# Fitting a minibinder to a DMP19 family protein

How can a small helical binder cover exposed hydrophobic side chains while satisfying the amides, charges and backbone groups around them? That is the problem posed by this site on a DNA mimic protein DMP19 C-terminal domain-containing protein from Flavobacteriia. All structures and binding effects described here are inferred by computation rather than measured.

Target sequence: MSSTEIALLLNDDAEKITRIGEIIGKKISKKDDFRNLNNCEKTFIYLDVLEHNVTNGGFIQFFFNSSGQFAHEIFHAYMEIKAEKTIEILTEAIHLFPEIPVPKNLRIRQEILMEKDSNIDLWDALDTEFYKCEDDIIKLTLKFVRENLSQFD

Starting binder, 91 residues: MTERERELRRFQALGDNAREIPPRDLGRVELEAARFLRKLPEEEREPLLKALARIVARIPGADVAEDYKDLLSEEQQEQLRRFYEEAVREQ

Predicted starting complex, target first:
């Protein structure tokens, strides 16, 4: 059995996600360097990146830090698992930027965020909607893993 | 006391009480501190860098070196790094 297959035998779904993330994480030698991952592993990691960042500092923290360079890749990852409500939230978050695509350059994103002082309530509202967790992200992520099991170590 | 001095004291208090900041507010507080940092003359920034480090230390997986490399001089980046390491140890 693969390490991922063993992880899927755990009793708690959140523990499955954590363990699978650890397996994939061993292939990441430098922060934000996902070149050693296949597309399915990247999808998993992109979901994990957003979930951790927004939970621990909101969308503002996500876009202010280097993780914001992946805004559109993350959006696509949520589309792949069909997280319909989360896609709506991400669409609104991305559209708070004056131009699309959201800049990959860290300093440009930071300058945009620092210049837009009227948006604080809008970011807070999006964080609030994200925390409601109307999509069952854990269930959708595990379904994606099971459907693509041959792609996971 | 000037408005700038009052604002600096506010962020110092936030840094001193960083454990009491709700997790969902950390991004806003960090952004406000970063905005204020740009208004300070470089020679006045050290107390704010210390407060910022304490706030960011509450954020799991934060990468202060990468995230502030374009906002700070090399000296200030080193100050922030040292304060951040200290703040992490104190948690």
């Amino acid at each position: 059995m693969s390490s991922t297959e063993i992880a899927l035998l755990l009793n708690d779904d959140a523990e499955k996600i954590t363990r699978i993330g650890e397996i994939i994480g061993k292939k990441i030698s430098k922060k934000d360097d996902f070149r050693n991952l296949n597309n399915c592993e990247k999808t998993f990691i992109y979901l994990d990146v957003l979930e951790h960042n927004v939970t621990n500092g909101g969308f503002i923290q996500f876009f202010f830090n280097s993780s914001g360079q992946f805004a559109h890749e993350i959006f696509h990852a949520y589309m792949e698992i069909k997280a319909e409500k989360t896609i709506e939230i991400l669409t609104e978050a991305i559209h708070l930027f004056p131009e699309i695509p959201v800049p990959k350059n860290l300093r440009i994103r930071q300058e945009i965020l620092m210049e837009k002082d009227s948006n604080i309530d809008l970011w807070d509202a999006l964080d609030t909607e994200f925390y409601k967790c109307e999509d069952d992200i854990i269930k959708l992520t595990l379904k994606f893993v099971r459907e693509n099991l041959s792609q996971f170590d | 006391m000037t408005e700038r001095e009052r604002e600096l004291r506010r962020f110092q208090a936030l840094g001193d009480n960083a454990r009491e900041i709700p997790p969902r507010d950390l991004g806003r507080v960090e952004l406000e501190a970063a905005r204020f940092l740009r208004k300070l003359p470089e020679e006045e920034r050290e107390p704010l860098l210390k407060a910022l480090a304490r706030i960011v230390a509450r954020i799991p997986g934060a990468d202060v070196a990468e995230d502030y490399k374009d906002l700070l001089s090399e000296e200030q980046q080193e100050q922030l790094r040292r304060f951040y390491e200290e703040a992490v140890r104190e948690q």

Binder helix 2 sets Leu31 against target Ile60, Phe64, Leu113 and Met114, while helix 4 lies by target Asn65, Arg107 and Gln110. Each mutant is made from and compared with the template, the best design so far. Its mutations carry forward only if it becomes the new template.

## P23H+R35Y

What happens when helix 2 takes histidine for Pro23 and tyrosine for Arg35?

Prediction: The pair is expected to impair binding. In the template, binder Pro23 grazes target Thr55, Asn56 and Gly57, while binder Arg35 hydrogen-bonds to the backbone of target Leu113 and Met114. Tyrosine probably cannot reproduce those bonds, but the mutant cannot be placed reliably, and either mutation could be responsible.

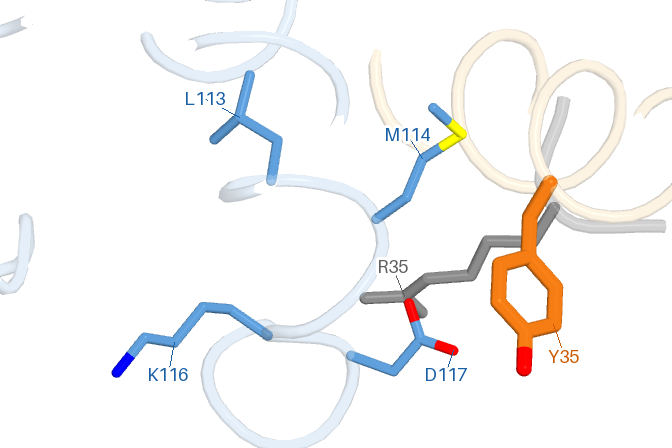
R35Y beside target Leu113, Met114 and Asp117, with the old side chain gray, the new one orange and target residues blue. In every panel, a dashed line is a polar contact in that particular model; only those that persist from model to model count as bonds in the text.

## E30S+D67N

How does the binder fare with neutral residues replacing Glu30 in helix 2 and Asp67 in helix 4?

Prediction: The change is computed to be favorable, and this mutant becomes the template. Binder Ser30 gives up glutamate's packing against target Phe64. Binder Asn67 now meets that ring and hydrogen-bonds to target Asn65, whereas aspartate bonds to the backbone of target Ser66. A neutral amide may suit the edge of a hydrophobic patch better, though neither mutation is tested alone.

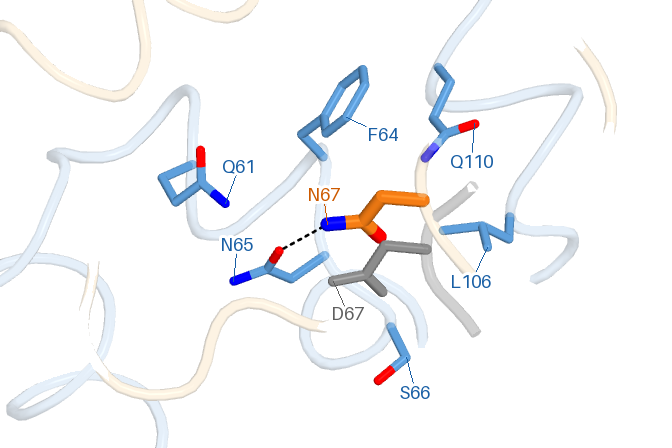
D67N among target Phe64, Asn65, Ser66 and Gln110.

## L31R+Y68F

What follows from arginine at binder position 31 and phenylalanine at 68?

Prediction: These mutations are predicted to destabilize the complex severely. No dependable pose emerges. Binder Tyr68 rests against target Phe64 in the template, and phenylalanine keeps a ring for that role. The likelier culprit is the charge introduced where binder Leu31 fills the hydrophobic patch.

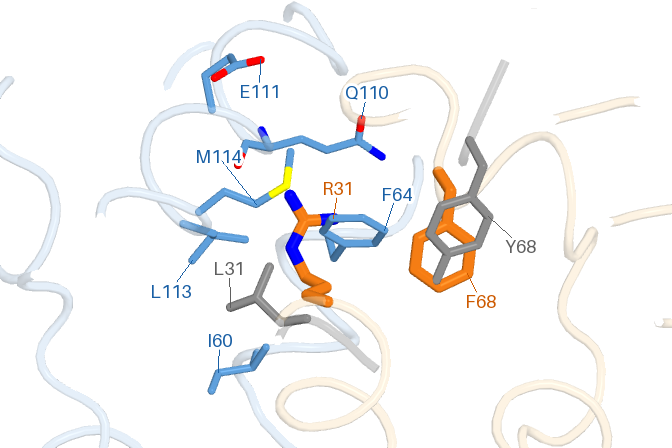
L31R+Y68F overlaid on the template's pose, near target Ile60, Phe64, Leu113 and Met114.

## L31G+N67L

What if binder Leu31 becomes glycine and Asn67 becomes leucine?

Prediction: This mutant is expected to be a much weaker binder. Its placement is uncertain, but chemistry suggests two costs: glycine offers no side chain to the hydrophobic patch, and leucine lacks the amide that bonds to target Asn65.

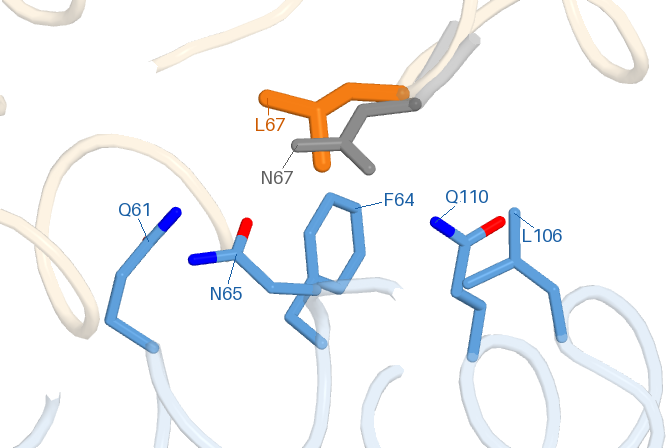
N67L overlaid on the template's pose, beside target Phe64, Asn65 and Gln110.

## R28M+Y68M

How do methionines serve in place of binder Arg28 and Tyr68?

Prediction: They are computed to be strongly unfavorable. In the template, Arg28 lies against target Ile60 and Ile120, and Tyr68 against target Phe64. Losing a positive charge near target Asp124 or an aromatic partner for Phe64 may matter, but the modelled pose is too uncertain to tell.

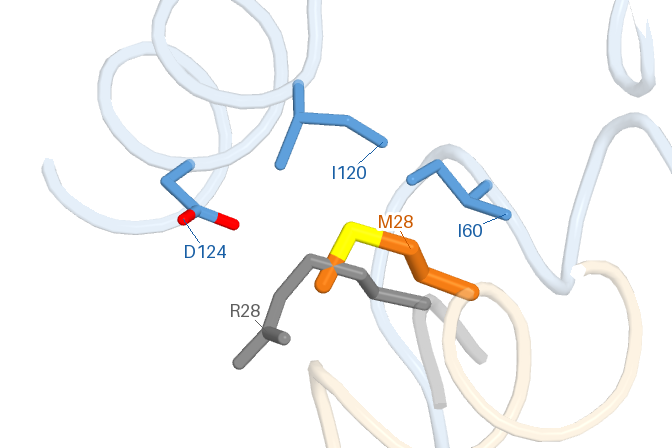
R28M superimposed on the template's pose, with target Ile60, Ile120 and Asp124.

## S30V+D70G

What is the effect of valine at 30 in helix 2 with glycine at 70 in helix 4?

Prediction: The combination is predicted to impair binding. Binder Val30 sits more closely against target Gln61 than serine does, while Gly70 loses aspartate's packing with target Arg107. Binder Gly27 also loses its backbone hydrogen bond to target Gly57, and binder Arg24 leaves target Tyr131, suggesting that helix 2 is less well seated.

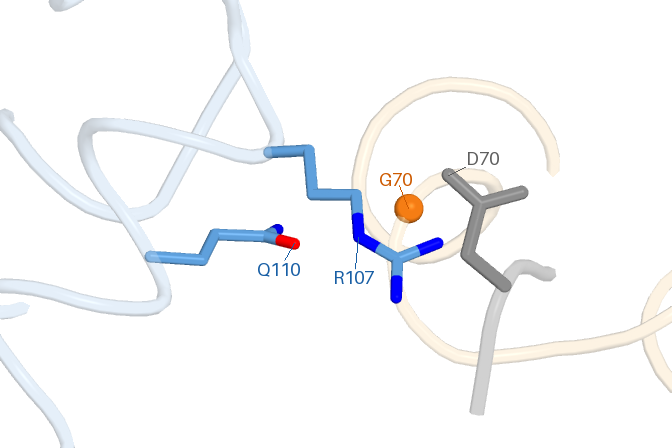
D70G next to target Arg107 and Gln110.

## L26M+I59R+Y68F

What comes of methionine at 26 in helix 2, arginine at 59 in a loop and phenylalanine at 68 in helix 4?

Prediction: Together they are predicted to improve binding greatly, and all three enter the template. Their own contacts explain little: Met26 skims target Asn56, Gly57 and Gln61, Arg59 loses isoleucine's packing with target Gln61, and Phe68 only brushes target Phe64.

The benefit may be indirect, since binder Ser30 and Ala34 now meet target Phe64, and the backbone of binder Gly61 hydrogen-bonds to target Asn65. The presence of Y68F here also points toward L31R as the problem in the earlier pair.

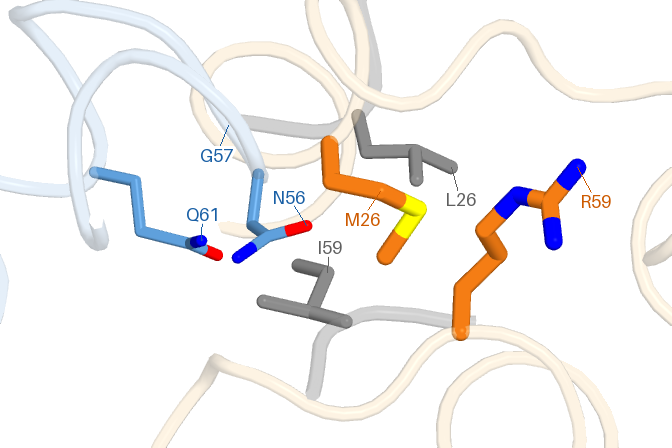
L26M+I59R with target Asn56, Gly57 and Gln61.

## R9E+D70G

How does a charge reversal in helix 1 combine with glycine at binder position 70?

Prediction: The mutant is expected to be a weaker binder. Neither residue at position 9 keeps a contact with the target. Binder Asp70 forms a salt bridge with target Arg107 in this template, which glycine removes, and binder Gly61 loses its bond to target Asn65. These losses may contribute, as may the altered overall charge.

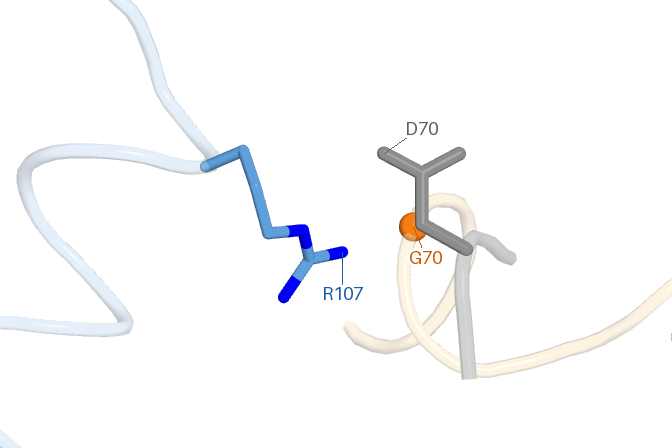
D70G beside target Arg107.

## S30E+D70G

What if Gly70 is instead paired with a return to glutamate at binder position 30?

Prediction: This pairing is computed to be highly unfavorable. Binder Ser30 packs against target Phe64, whereas Glu30 only skirts that ring and its neighbors. The salt bridges from binder Asp70 to target Arg107 and from binder Asp63 to target Lys31 both disappear. A carboxylate at the interface without a firm partner may add to the cost.

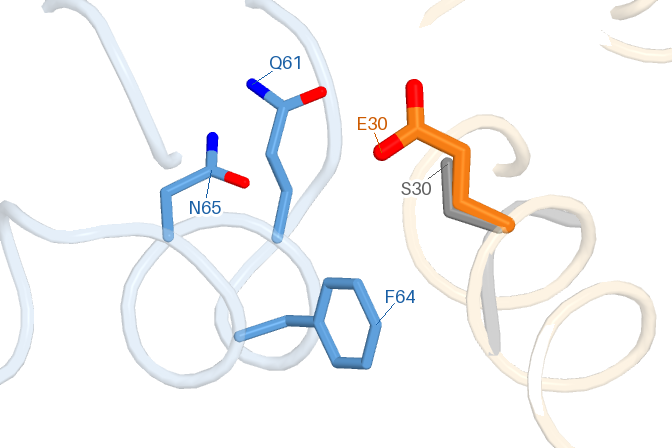
S30E near target Gln61, Phe64 and Asn65.

## S30E+L71F+L72M

How does binder Glu30 fare alongside phenylalanine at 71 in helix 4 and methionine in the following loop?

Prediction: The trio is predicted to destabilize the complex. The contacts do not explain why. Glu30 hydrogen-bonds to target Gln61 and keeps the packing with target Phe64, Phe71 makes fuller contact than leucine by reaching target Arg107 and Met114, and position 72 stays off the interface.

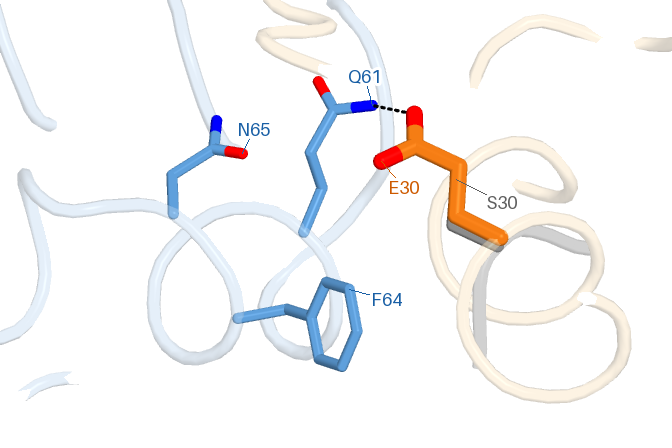
S30E with target Gln61, Phe64 and Asn65.

## R28E+L31K

What do glutamate at 28 and lysine at 31 bring to helix 2?

Prediction: They are expected to impair binding sharply. No reliable pose is found. Glutamate would turn binder Arg28's salt bridge with target Asp124 into repulsion, and lysine would have to shed water to occupy Leu31's nonpolar seat. Either could account for the result.

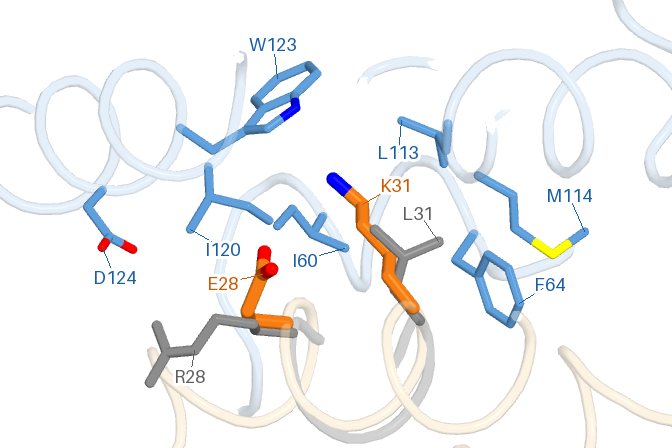
R28E+L31K overlaid on the template's pose, with target Ile60, Phe64, Leu113, Met114 and Asp124.

## S30V+L31I

How does helix 2 respond to valine at 30 and isoleucine at 31?

Prediction: A much weaker binder is expected. Yet Val30 still meets target Phe64, and Ile31 touches the same hydrophobic residues as leucine, so the contacts give no clear reason. Both new side chains branch at the beta carbon, which may suit the helix or its close packing poorly.

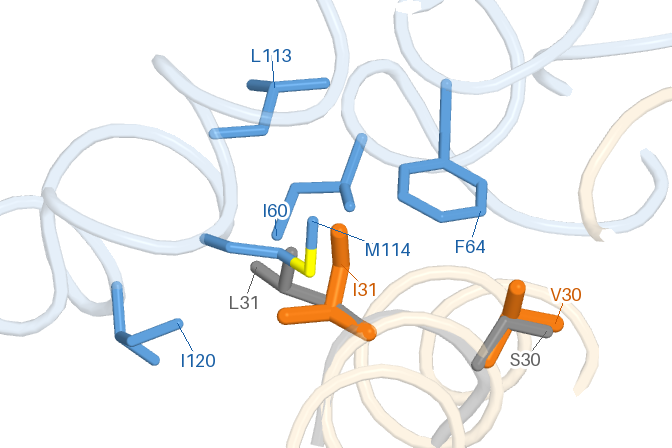
S30V+L31I against target Ile60, Phe64, Leu113 and Met114.

## P23Q+R35L

What results from glutamine at binder position 23 and leucine at 35?

Prediction: The pair is predicted to destabilize the complex markedly. Gln23 bonds to the backbone of target Asn56, replacing proline's backbone bond with target Gly57. Leu35 still lies against target Met114, but loses arginine's hydrogen bonds to the target backbone and its salt bridge with target Asp117. Packing alone seems a poor substitute, although P23Q may share the blame.

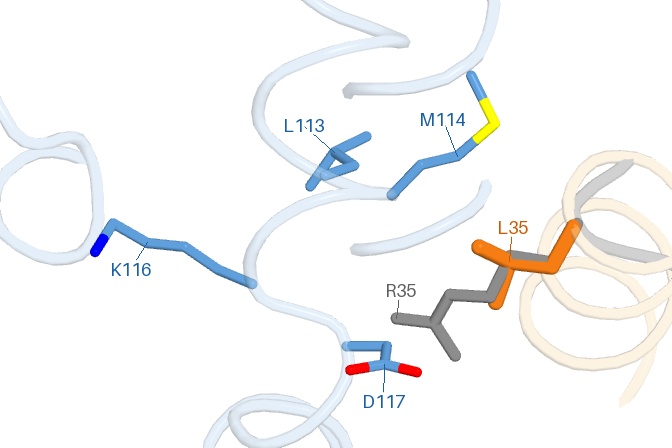
R35L beside target Leu113, Met114 and Asp117.

## G27S+S30K

What happens with serine at 27 and lysine at 30, a turn apart on helix 2?

Prediction: The result is computed to be very unfavorable. The binder shifts, and Ser27 contacts target Ile120 and Asp124 in place of glycine's backbone bond to target Gly57. Lys30 loses serine's contact with target Phe64, and binder Leu31 leaves target Leu113. The close backbone approach may leave no room for a side chain at 27, though lysine could also drive the shift.

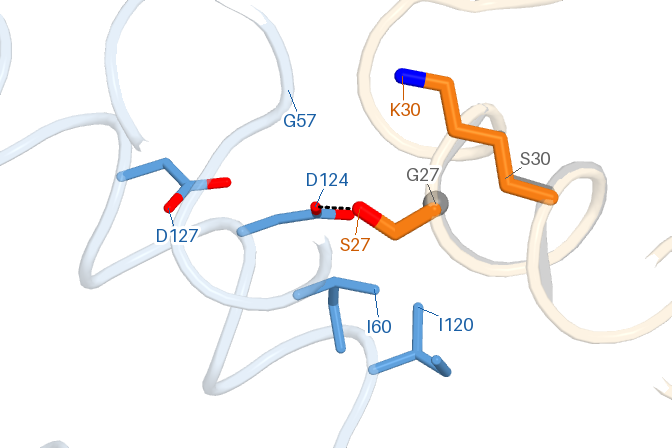
G27S+S30K with the template laid onto the mutant's pose, near target Gly57, Ile120 and Asp124.

## D70G+L80F

How does binder Gly70 combine with phenylalanine at 80 in helix 5?

Prediction: These mutations are predicted to stabilize the complex, and both join the template. The salt bridge from position 70 to target Arg107 is lost again, and neither residue at 80 has a lasting target contact. Elsewhere, binder Glu66 gains a salt bridge with target Lys31, and binder Ala62 meets target Gln61. Since D70G also appears in three unfavorable mutants, its partners seem to matter, and Phe80 may act through the binder's own fold.

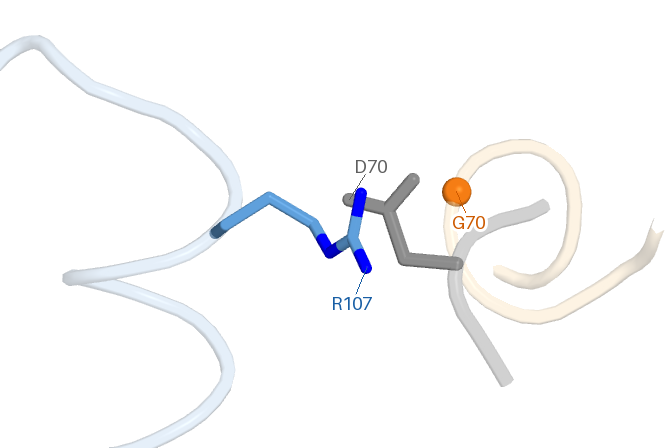
D70G and target Arg107.

## R35E+V64T

What if binder Arg35 becomes glutamate and Val64, in helix 4, becomes threonine?

Prediction: The changes are predicted to impair binding greatly. Glu35 stays against target Met114, but cannot donate arginine's hydrogen bonds to the target backbone and brings a negative charge near target Asp117. Thr64 loses only valine's glancing contact with target Gln61, making position 35 the more plausible cause.

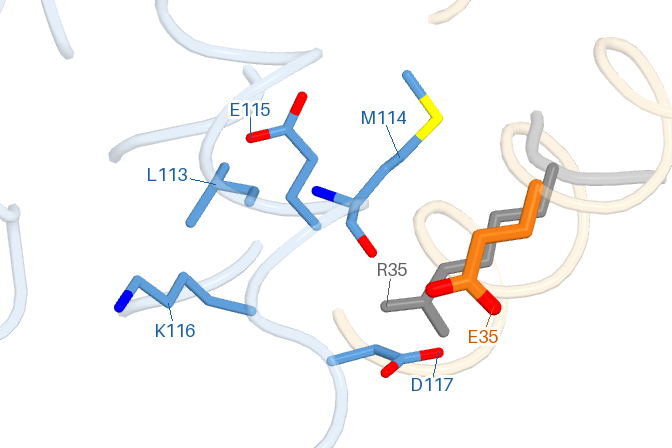
R35E near target Leu113, Met114 and Asp117.

## S30E+G61Y

What does binder Glu30 do together with tyrosine at 61, at the start of helix 4?

Prediction: This mutant is expected to be a stronger binder and becomes the template. Glu30 hydrogen-bonds to target Gln61, which serine only grazes. Tyr61 makes no persistent contact, whereas glycine brushes target His52 and Asn56, and binder Phe68 settles against target Phe64. The bond to Gln61 also occurs in the unfavorable S30E+L71F+L72M mutant, so it is unlikely to explain the gain alone.

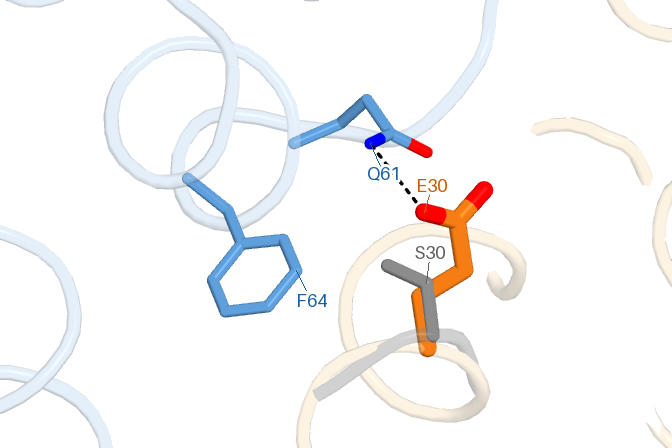
S30E beside target Gln61 and Phe64.

## L26M+I59R+G61Y+D67N+Y68F+D70G+L80F

The last template is the best design overall and is predicted to bind far more strongly than the start. It carries these seven mutations, with position 30 back at its original glutamate.

Final sequence: MTERERELRRFQALGDNAREIPPRDMGRVELEAARFLRKLPEEEREPLLKALARIVARRPYADVAENFKGLLSEEQQEQFRRFYEEAVREQ

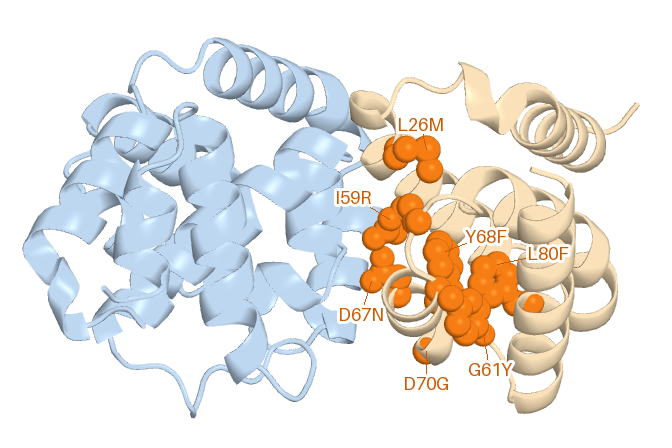
The final complex, with the target pale blue, the binder pale orange and side chains that differ from the start as orange spheres.

## What does this target want from a binder?

The predictions favor a hydrophobic center surrounded by well-placed polar groups, although every inference comes from combined mutations. On binder helix 2, they favor leucine at 31 to cover target Ile60, Phe64, Leu113 and Met114, and glycine at 27 to approach target Gly57. Arginine suits position 35, where it donates hydrogen bonds to the target backbone near Asp117, and position 28, beside target Ile120 and Asp124. On helix 4, they favor an amide at 67 for target Asn65 and an aromatic ring at 68 for target Phe64.

The predictions disfavor mutants with charge or glycine at binder position 31, beta branching at both 30 and 31, serine at 27 with lysine at 30, or a replacement for Arg28 or Arg35. Positions 30 and 70 depend on context: Glu30 and Gly70 each appear in both favorable and unfavorable mutants, so they are best judged together with the mutations that accompany them.